The binder covers a patch of alkylmercury lyase made up of a short strand, the loops on either side of it, part of a helix and a loop near the start of the chain. It is an 88-residue minibinder that meets this surface mostly through its own strands.

Target sequence: MIEFQYFEGCPNSMQSLAILREFMTIAKISEDKLEIVLITNVEMARKKNFQGSPTILINGVDIYTMKKPTGYSFSCRIYEINGVSTGKLPLSFIQDRYKELLIDKK

Starting binder sequence: GPKKSSFEETLEFEGIEFLLKIESENGIYEIEVTNIDNPSFHAVKEYNEEEDEDEDKYVPIGVPFKAKDGEMRMLQVKISKSFLKKLQ

Here is the predicted structure of the unmutated complex.
């Protein structure tokens, strides 16, 4: 189960979702394995342990941290990848983290 | 007693004013940045000093705002971890 969480005010959400769908196509993951969750306020962010927009969870694991989320952030998420700040996860990053999760699921 | 603190400061970026609020208790910080003239554009983040595994010296928070050209953009606010410790 893949969960895509986003906050509507953040500029990277639609681009990030498009990248995630491209990954799913390459990995032959059916669309019905994707849940899209709009985070509408701080209280929802707190209850969901939202880490900022966008967030991608695979089986409850945040693919940026490789951990189940704690705390919360109702914000536009900032990723640090290879020393570069970005608002979205590149396709190759998602692919690599998915492979790591498959190995760890033994 | 419990270690509690609060901090407020106005920030300005490209003619837009933001209110930065930081409230803390026992190494757990709630950081809020709000566009003063358009409060629906805000961000709130919880930072837990004890659970922090990031080597960066800053806590980032990305704040949505509407730029002068009408486009939605993100302002990255970086808050020094050493500054946060001084608040307690």
């Amino acid at each position: 189960m893949i969960e895509f969480q986003y906050f509507e005010g953040c500029p990277n959400s639609m681009q990030s979702l498009a990248i995630l769908r491209e990954f799913m196509t390459i990995a032959k993951i059916s669309e019905d394995k994707l849940e899209i969750v709009l985070i509408t306020n701080v209280e929802m962010a707190r209850k969901k342990n939202f880490q900022g927009s966008p967030t991608i969870l695979i089986n409850g694991v945040d693919i940026y941290t490789m951990k189940k989320p704690t705390g919360y952030s109702f914000s536009c998420r900032i990723y640090e990848i290879n020393g570069v700040s970005t608002g979205k996860l590149p396709l190759s990053f998602i692919q690599d983290r998915y492979k790591e999760l498959l190995i760890d699921k033994k | 007693g419990p270690k509690k603190s609060s901090f407020e400061e106005t920030l300005e970026f490209e003619g837009i004013e933001f209110l930065l609020k930081i409230e803390s208790e026992n190494g757990i910080y709630e950081i809020e940045v709000t566009n003063i003239d358009n409060p629906s554009f805000h961000a709130v983040k919880e930072y837990n000093e004890e659970e922090d595994e990031d080597e960066d010296k800053y806590v980032p928070i990305g704040v949505p705002f509407k730029a002068k050209d009408g486009e939605m953009r993100m302002l990255q606010v970086k808050i020094s971890k050493s500054f946060l410790k001084k608040l307690q």

Nothing here is measured, and every structure and outcome is a computed prediction. Each round makes one or two substitutions in the baseline, the best design so far.

## Round 1: positions 46 and 62

Changing the binder's glutamate 46 to leucine and glycine 62 to asparagine improves binding: agree or disagree? Disagree; predicted binding is far worse.

In the baseline, binder Glu46 lies against target Tyr72 and shares a backbone hydrogen bond with it, while binder Gly62 bonds to the backbone of target Cys76. The variant has no reliable placement on the target, and the blame cannot be divided between its substitutions. Both are dropped.

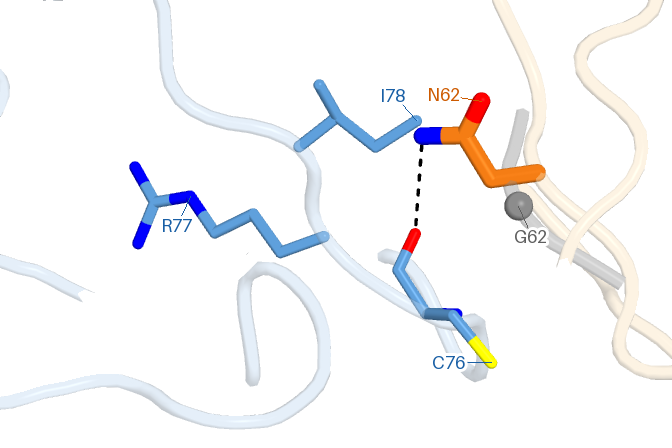
Binder glycine 62 to asparagine, with the old side chain in gray, the new in orange, and target Cys76, Arg77 and Ile78 in blue. Here and below, any dashes link polar atoms that lie close in one sampled model; the discussion ignores those that don't recur across predictions.

## Round 2: positions 46 and 62

Would changing glutamate 46 to glutamine and glycine 62 to proline make the binder a stronger or a weaker candidate? Much weaker, by prediction.

The same backbone bonds to target Tyr72 and Cys76 are at stake, and again no dependable complex emerges. Glutamine keeps glutamate's size without its charge, while proline restricts the backbone and often disrupts strands. Either could contribute, and the starting design stays.

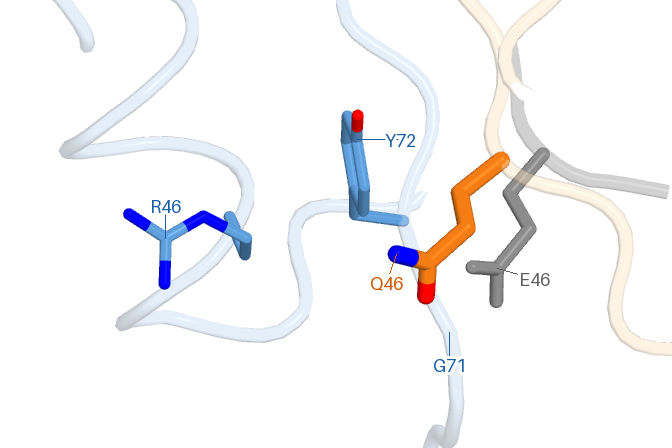
Binder glutamate 46 to glutamine, with target Arg46, Gly71 and Tyr72.

## Round 3: position 64

Is binding diminished by changing the binder's proline 64 to tyrosine? Yes, it is predicted to fall sharply.

Binder Pro64, in the fifth strand, nestles against target Phe7 and Cys76. With tyrosine there, the binder cannot be placed with confidence. A plausible reading is that this spot accommodates a compact ring but not a long aromatic side chain. Proline remains.

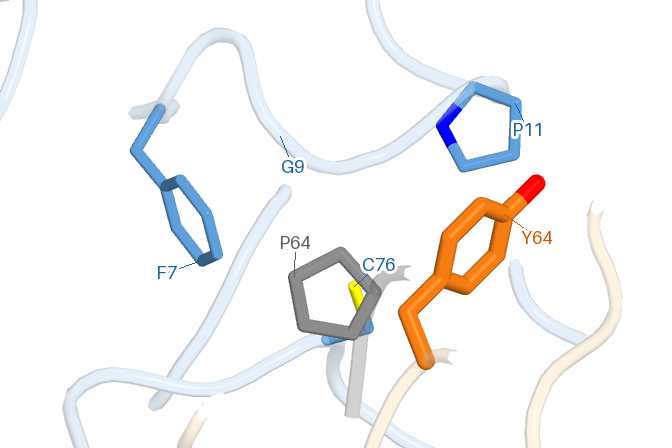
Binder proline 64 to tyrosine, with target Phe7, Gly9, Pro11 and Cys76.

## Round 4: position 45

Would changing lysine 45 to methionine compromise the binder's hold? Unlikely; the hold is predicted to tighten.

Both side chains rest against target Ser73 from the binder's fourth strand. Since the partner is unchanged, the gain may come from chemistry: methionine is long and flexible like lysine, but has no charge to keep hydrated at the interface. Met45 joins the baseline.

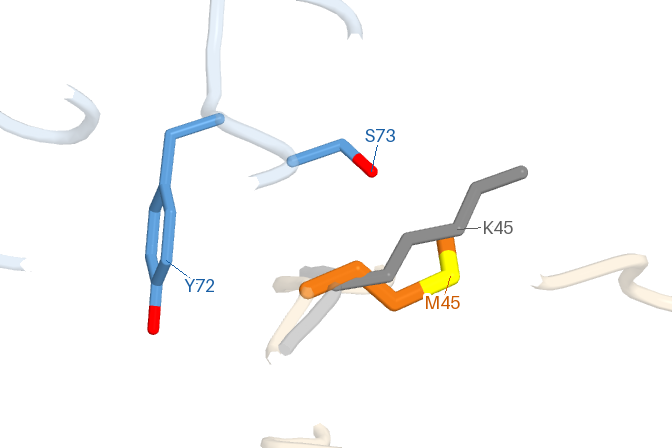
Binder lysine 45 to methionine, with target Tyr72 and Ser73.

## Round 5: position 61

Would changing the binder's isoleucine 61 to asparagine help or hurt the interaction? It is predicted to hurt badly.

Binder Ile61 only grazes target Ser75 and Ile78, yet the variant finds no convincing bound arrangement. Such light contacts do not explain the loss. Isoleucine suits strands better than asparagine does, so it may support the fifth strand beside binder Gly62. It is retained.

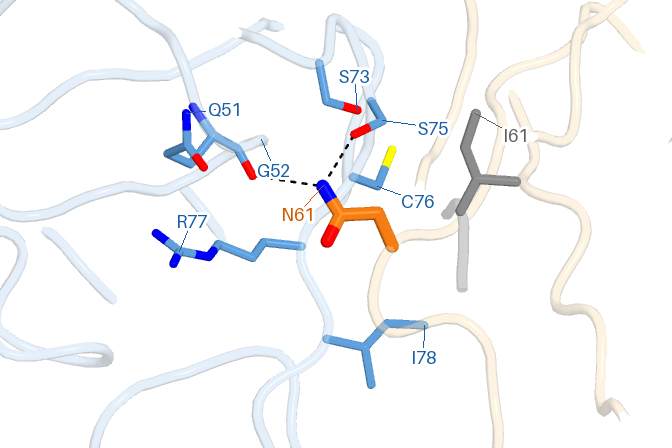
Binder isoleucine 61 to asparagine, with target residues including Ser73, Ser75, Cys76 and Ile78.

## Round 6: positions 74 and 76

Changing methionine 74 to valine and glutamine 76 to glutamate makes a better binder: agree or disagree? Agree; it is predicted to bind better.

In the binder's sixth strand, Met74 touches target Pro11, Cys76 and Ile78, and the shorter Val74 keeps the first two. Binder residue 76 leans on target Ile78 before and after. Valine's preference for strands may help, but the contacts show no clear cause and neither substitution is tested alone. Both are carried forward.

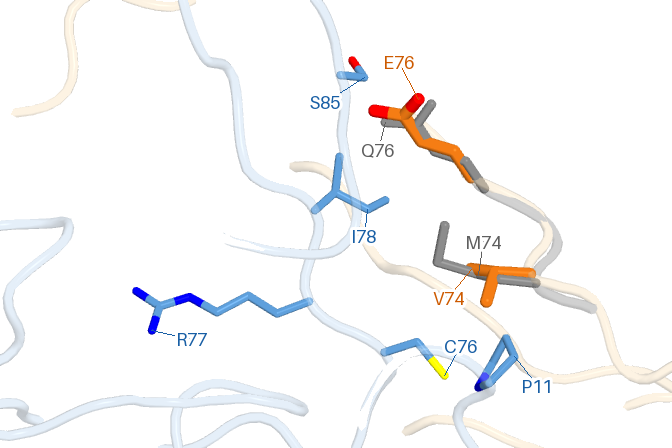
Binder methionine 74 to valine and glutamine 76 to glutamate, with target Pro11, Cys76, Arg77, Ile78 and Ser85.

## Round 7: positions 42 and 72

Is the binder a stronger or a weaker candidate after changing histidine 42 to methionine and methionine 72 to isoleucine? Stronger, the prediction suggests.

In this baseline, binder His42 only brushes target Phe7, Val42 and Phe74, whereas Met42 settles against Phe74, a natural partner for a flexible nonpolar side chain. Binder residue 72 skims target Gly9 and Pro11 either way, and binder Pro64 loses its packing with target Phe7. The closer fit at position 42 may explain the gain, though it is not isolated. Both substitutions enter the baseline.

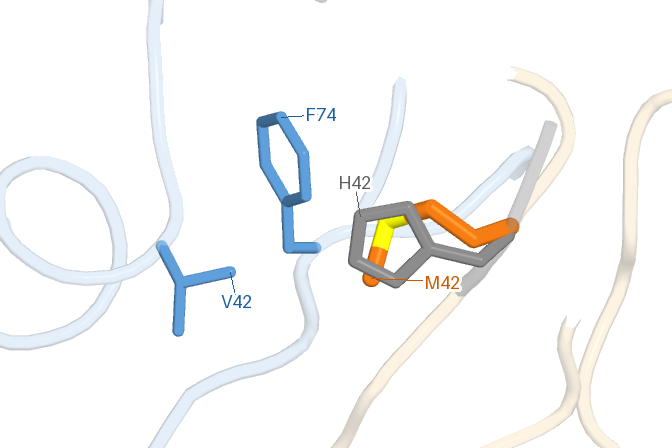
Binder histidine 42 to methionine, with target Val42 and Phe74.

## Round 8: positions 46 and 76

Does binding diminish on changing the binder's glutamate 46 to arginine and glutamate 76 to aspartate? Yes, computed binding is weaker.

Binder Arg46 preserves the backbone bond and packing with target Tyr72, and binder Asp76 still meets target Ile78, so the contacts leave the decline unexplained. Reversing a charge near a surface bearing the target's own Arg46 and Lys67 is one possible cause. Neither substitution is kept.

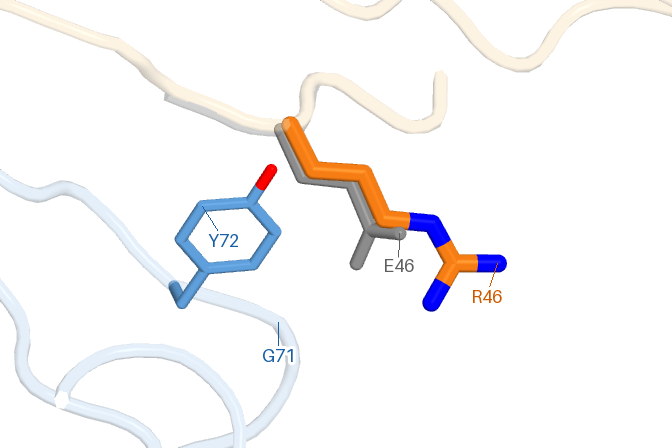
Binder glutamate 46 to arginine, with target Gly71 and Tyr72.

## Round 9: positions 44 and 72

Would changing valine 44 to isoleucine and isoleucine 72 to serine loosen the binder's hold? Probably not; the modelled hold is about the same.

Like valine, binder Ile44 bonds to the backbone of target Phe74 and presses on target Val42, though the packing with target Tyr72 goes. Binder Ser72 keeps a faint contact with target Pro11 and loses one with Gly9. The preserved backbone bond may account for the tolerance. The baseline is unchanged.

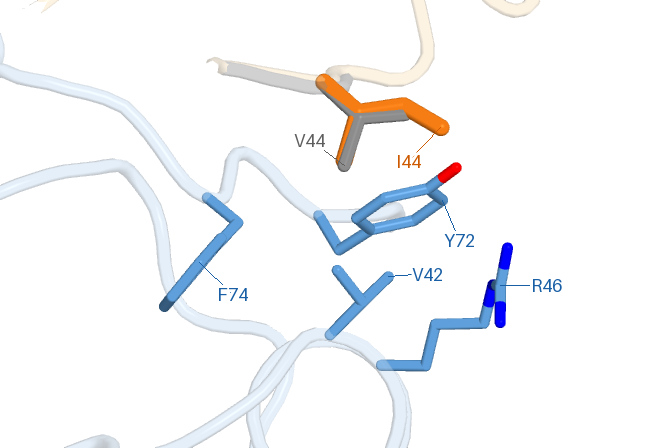
Binder valine 44 to isoleucine, with target Val42, Arg46, Tyr72 and Phe74.

## Round 10: positions 51 and 76

Does it help or hurt to change the binder's glutamate 51 to glutamine and glutamate 76 to aspartate? Neither, really, according to the prediction.

The hydrogen bond from binder loop residue 51 to target Thr70 fades to a light touch, while binder Asp76 maintains the contact with target Ile78. Aspartate's apparent harmlessness here points to binder Arg46 as the likelier problem in round 8. The baseline keeps both glutamates.

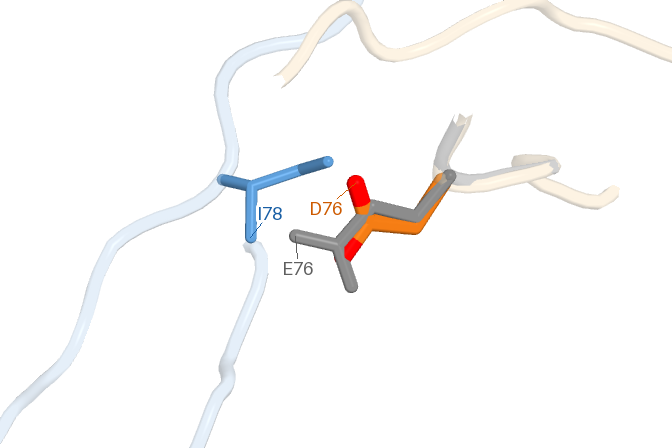
Binder glutamate 76 to aspartate, with target Ile78.

## Round 11: position 53

Changing glutamate 53 to alanine improves the binder: agree or disagree? Disagree; predicted binding is about equal.

Binder Glu53 forms a salt bridge with target Lys67, whereas alanine makes no lasting contact. A bridge from a loop may be worth little because water competes for both charges and pairing restricts their motion. Glu53 stays.

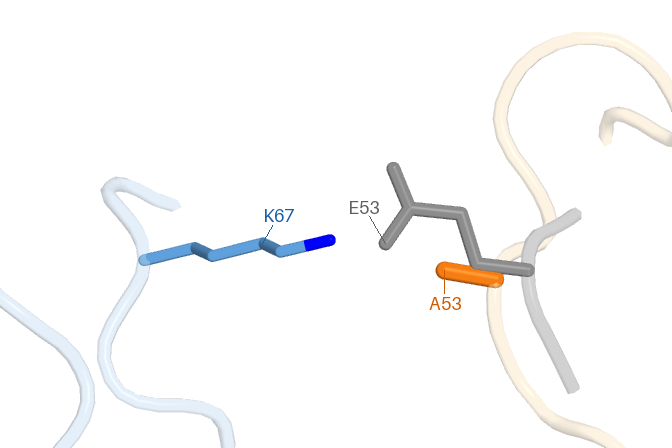
Binder glutamate 53 to alanine, with target Lys67.

## Round 12: position 10

Would changing the binder's threonine 10 to isoleucine give a stronger or a weaker candidate? Neither; the two are predicted to be equivalent.

This position lies in the binder's first strand, where neither residue consistently reaches the target. The added nonpolar surface presumably has nothing on the target to engage, and the substitution is not adopted.

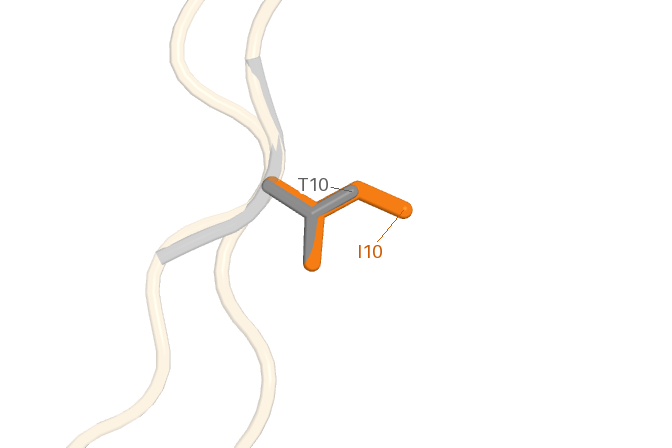
Binder threonine 10 to isoleucine, with no target residue near enough to draw.

## Round 13: position 42

Is binding diminished by changing the binder's methionine 42 to glutamate? Yes, it is expected to weaken.

Binder Met42 sits against target Phe74, which glutamate scarcely reaches. A charged group that prefers water is probably a poor partner for this ring. Together with histidine's light contact in round 7, this suggests a preference for nonpolar packing here. Met42 remains.

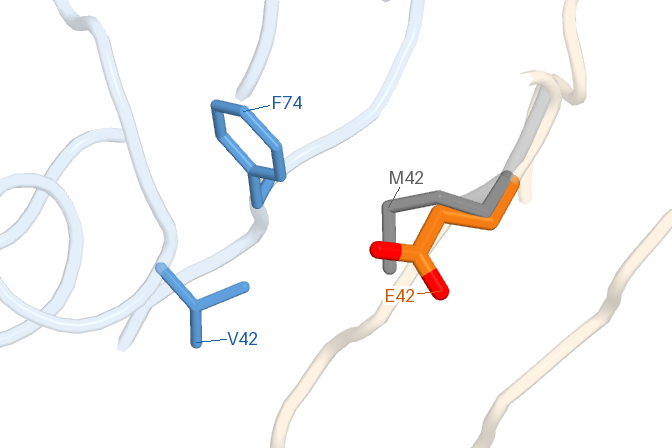
Binder methionine 42 to glutamate, with target Val42 and Phe74.

## Round 14: positions 30 and 43

Would changing glutamate 30 to leucine and alanine 43 to serine compromise the binder's hold? Yes, the prediction is a severe loss.

From the third strand, binder Glu30 makes a salt bridge with target Arg46 and a hydrogen bond to target Tyr72. Leucine can make neither and merely grazes the tyrosine. Binder Ser43 lies against target Ser75 as alanine does. New packing of binder Pro60 on target Ile78 and binder Ile61 on target Ser75 does not compensate. The lost polar contacts are the likelier cause, though serine may contribute, and both substitutions are discarded.

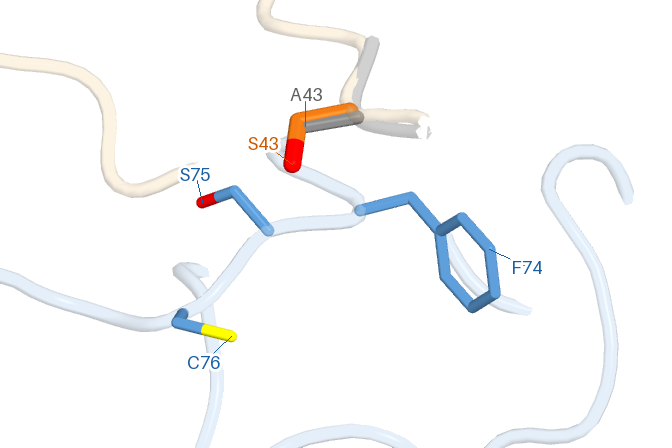
Binder alanine 43 to serine, with target Phe74, Ser75 and Cys76.

## Round 15: positions 57 and 62

Would changing the binder's lysine 57 to proline and glycine 62 to asparagine help or hurt? It hurts the modelled interaction greatly.

Binder loop residue 57 has no stable target contact in either form. Binder Asn62 retains the backbone bond with target Cys76 and adds packing and another hydrogen bond there, but binder Glu76 loses its packing on target Ile78. The extra bulk may disturb the surrounding fit, or proline may distort the loop. The baseline stands.

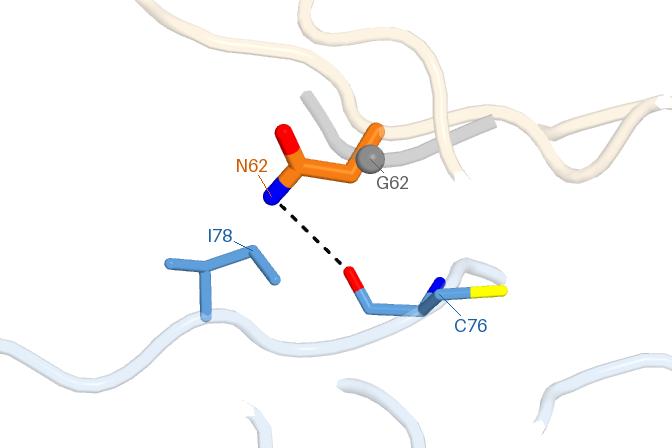
Binder glycine 62 to asparagine, with target Cys76 and Ile78.

## Round 16: positions 43 and 62

Changing alanine 43 to tyrosine and glycine 62 to isoleucine yields a better binder: agree or disagree? Disagree; computed binding is far worse.

Binder residue 43 trades target Ser75 for Phe7. Binder Ile62 keeps the backbone bond and adds packing with target Cys76 and Ile78, while binder Pro64 now meets target Gly9. However, binder Met42, Val74 and Glu76 lose their packing with target Phe74, Cys76 and Ile78, respectively. One or both larger side chains seem to shift the interface, and neither is kept.

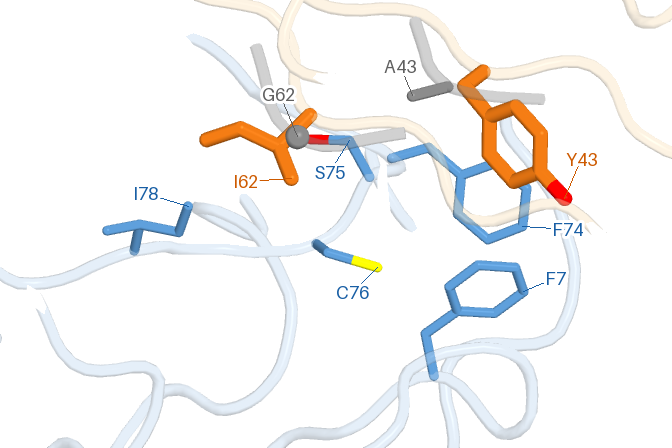
Binder glycine 62 to isoleucine and alanine 43 to tyrosine, with target Phe7, Phe74, Ser75, Cys76 and Ile78.

## The resulting design

The best design is the baseline from round 7, carrying Met42, Met45, Ile72, Val74 and Glu76. It is predicted to bind far better than the start, and its interface is modelled with confidence.

Final binder sequence: GPKKSSFEETLEFEGIEFLLKIESENGIYEIEVTNIDNPSFMAVMEYNEEEDEDEDKYVPIGVPFKAKDGEIRVLEVKISKSFLKKLQ

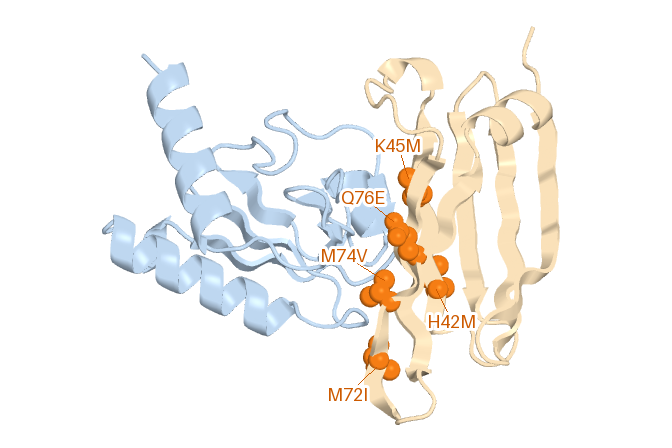
The whole final complex, with the target in pale blue, the binder in pale orange and side chains that differ from the start as orange spheres.

## What does this target want from a binder?

The predictions favor an interface built on backbone hydrogen bonds from binder positions 44, 46 and 62 to target Phe74, Tyr72 and Cys76. Along the binder's fourth strand, they favor methionine at 42 and 45, a small alanine at 43, valine or isoleucine at 44 and glutamate at 46. Binder Glu30, paired with target Arg46 and Tyr72, also looks worth preserving.

Around target Cys76 and Ile78, the favored binder has nonpolar Ile61, compact Gly62, Pro64 and Val74, and glutamate or aspartate at 76. Binder positions 10, 51, 53 and 72 appear tolerant of the substitutions tried.

The predictions argue against giving the binder glutamate at 42, asparagine at 61 or tyrosine at 64. With less certainty, because those substitutions come in pairs, they also discourage removing the acids at 30 and 46 or enlarging Ala43 and Gly62, even when a larger side chain adds contacts.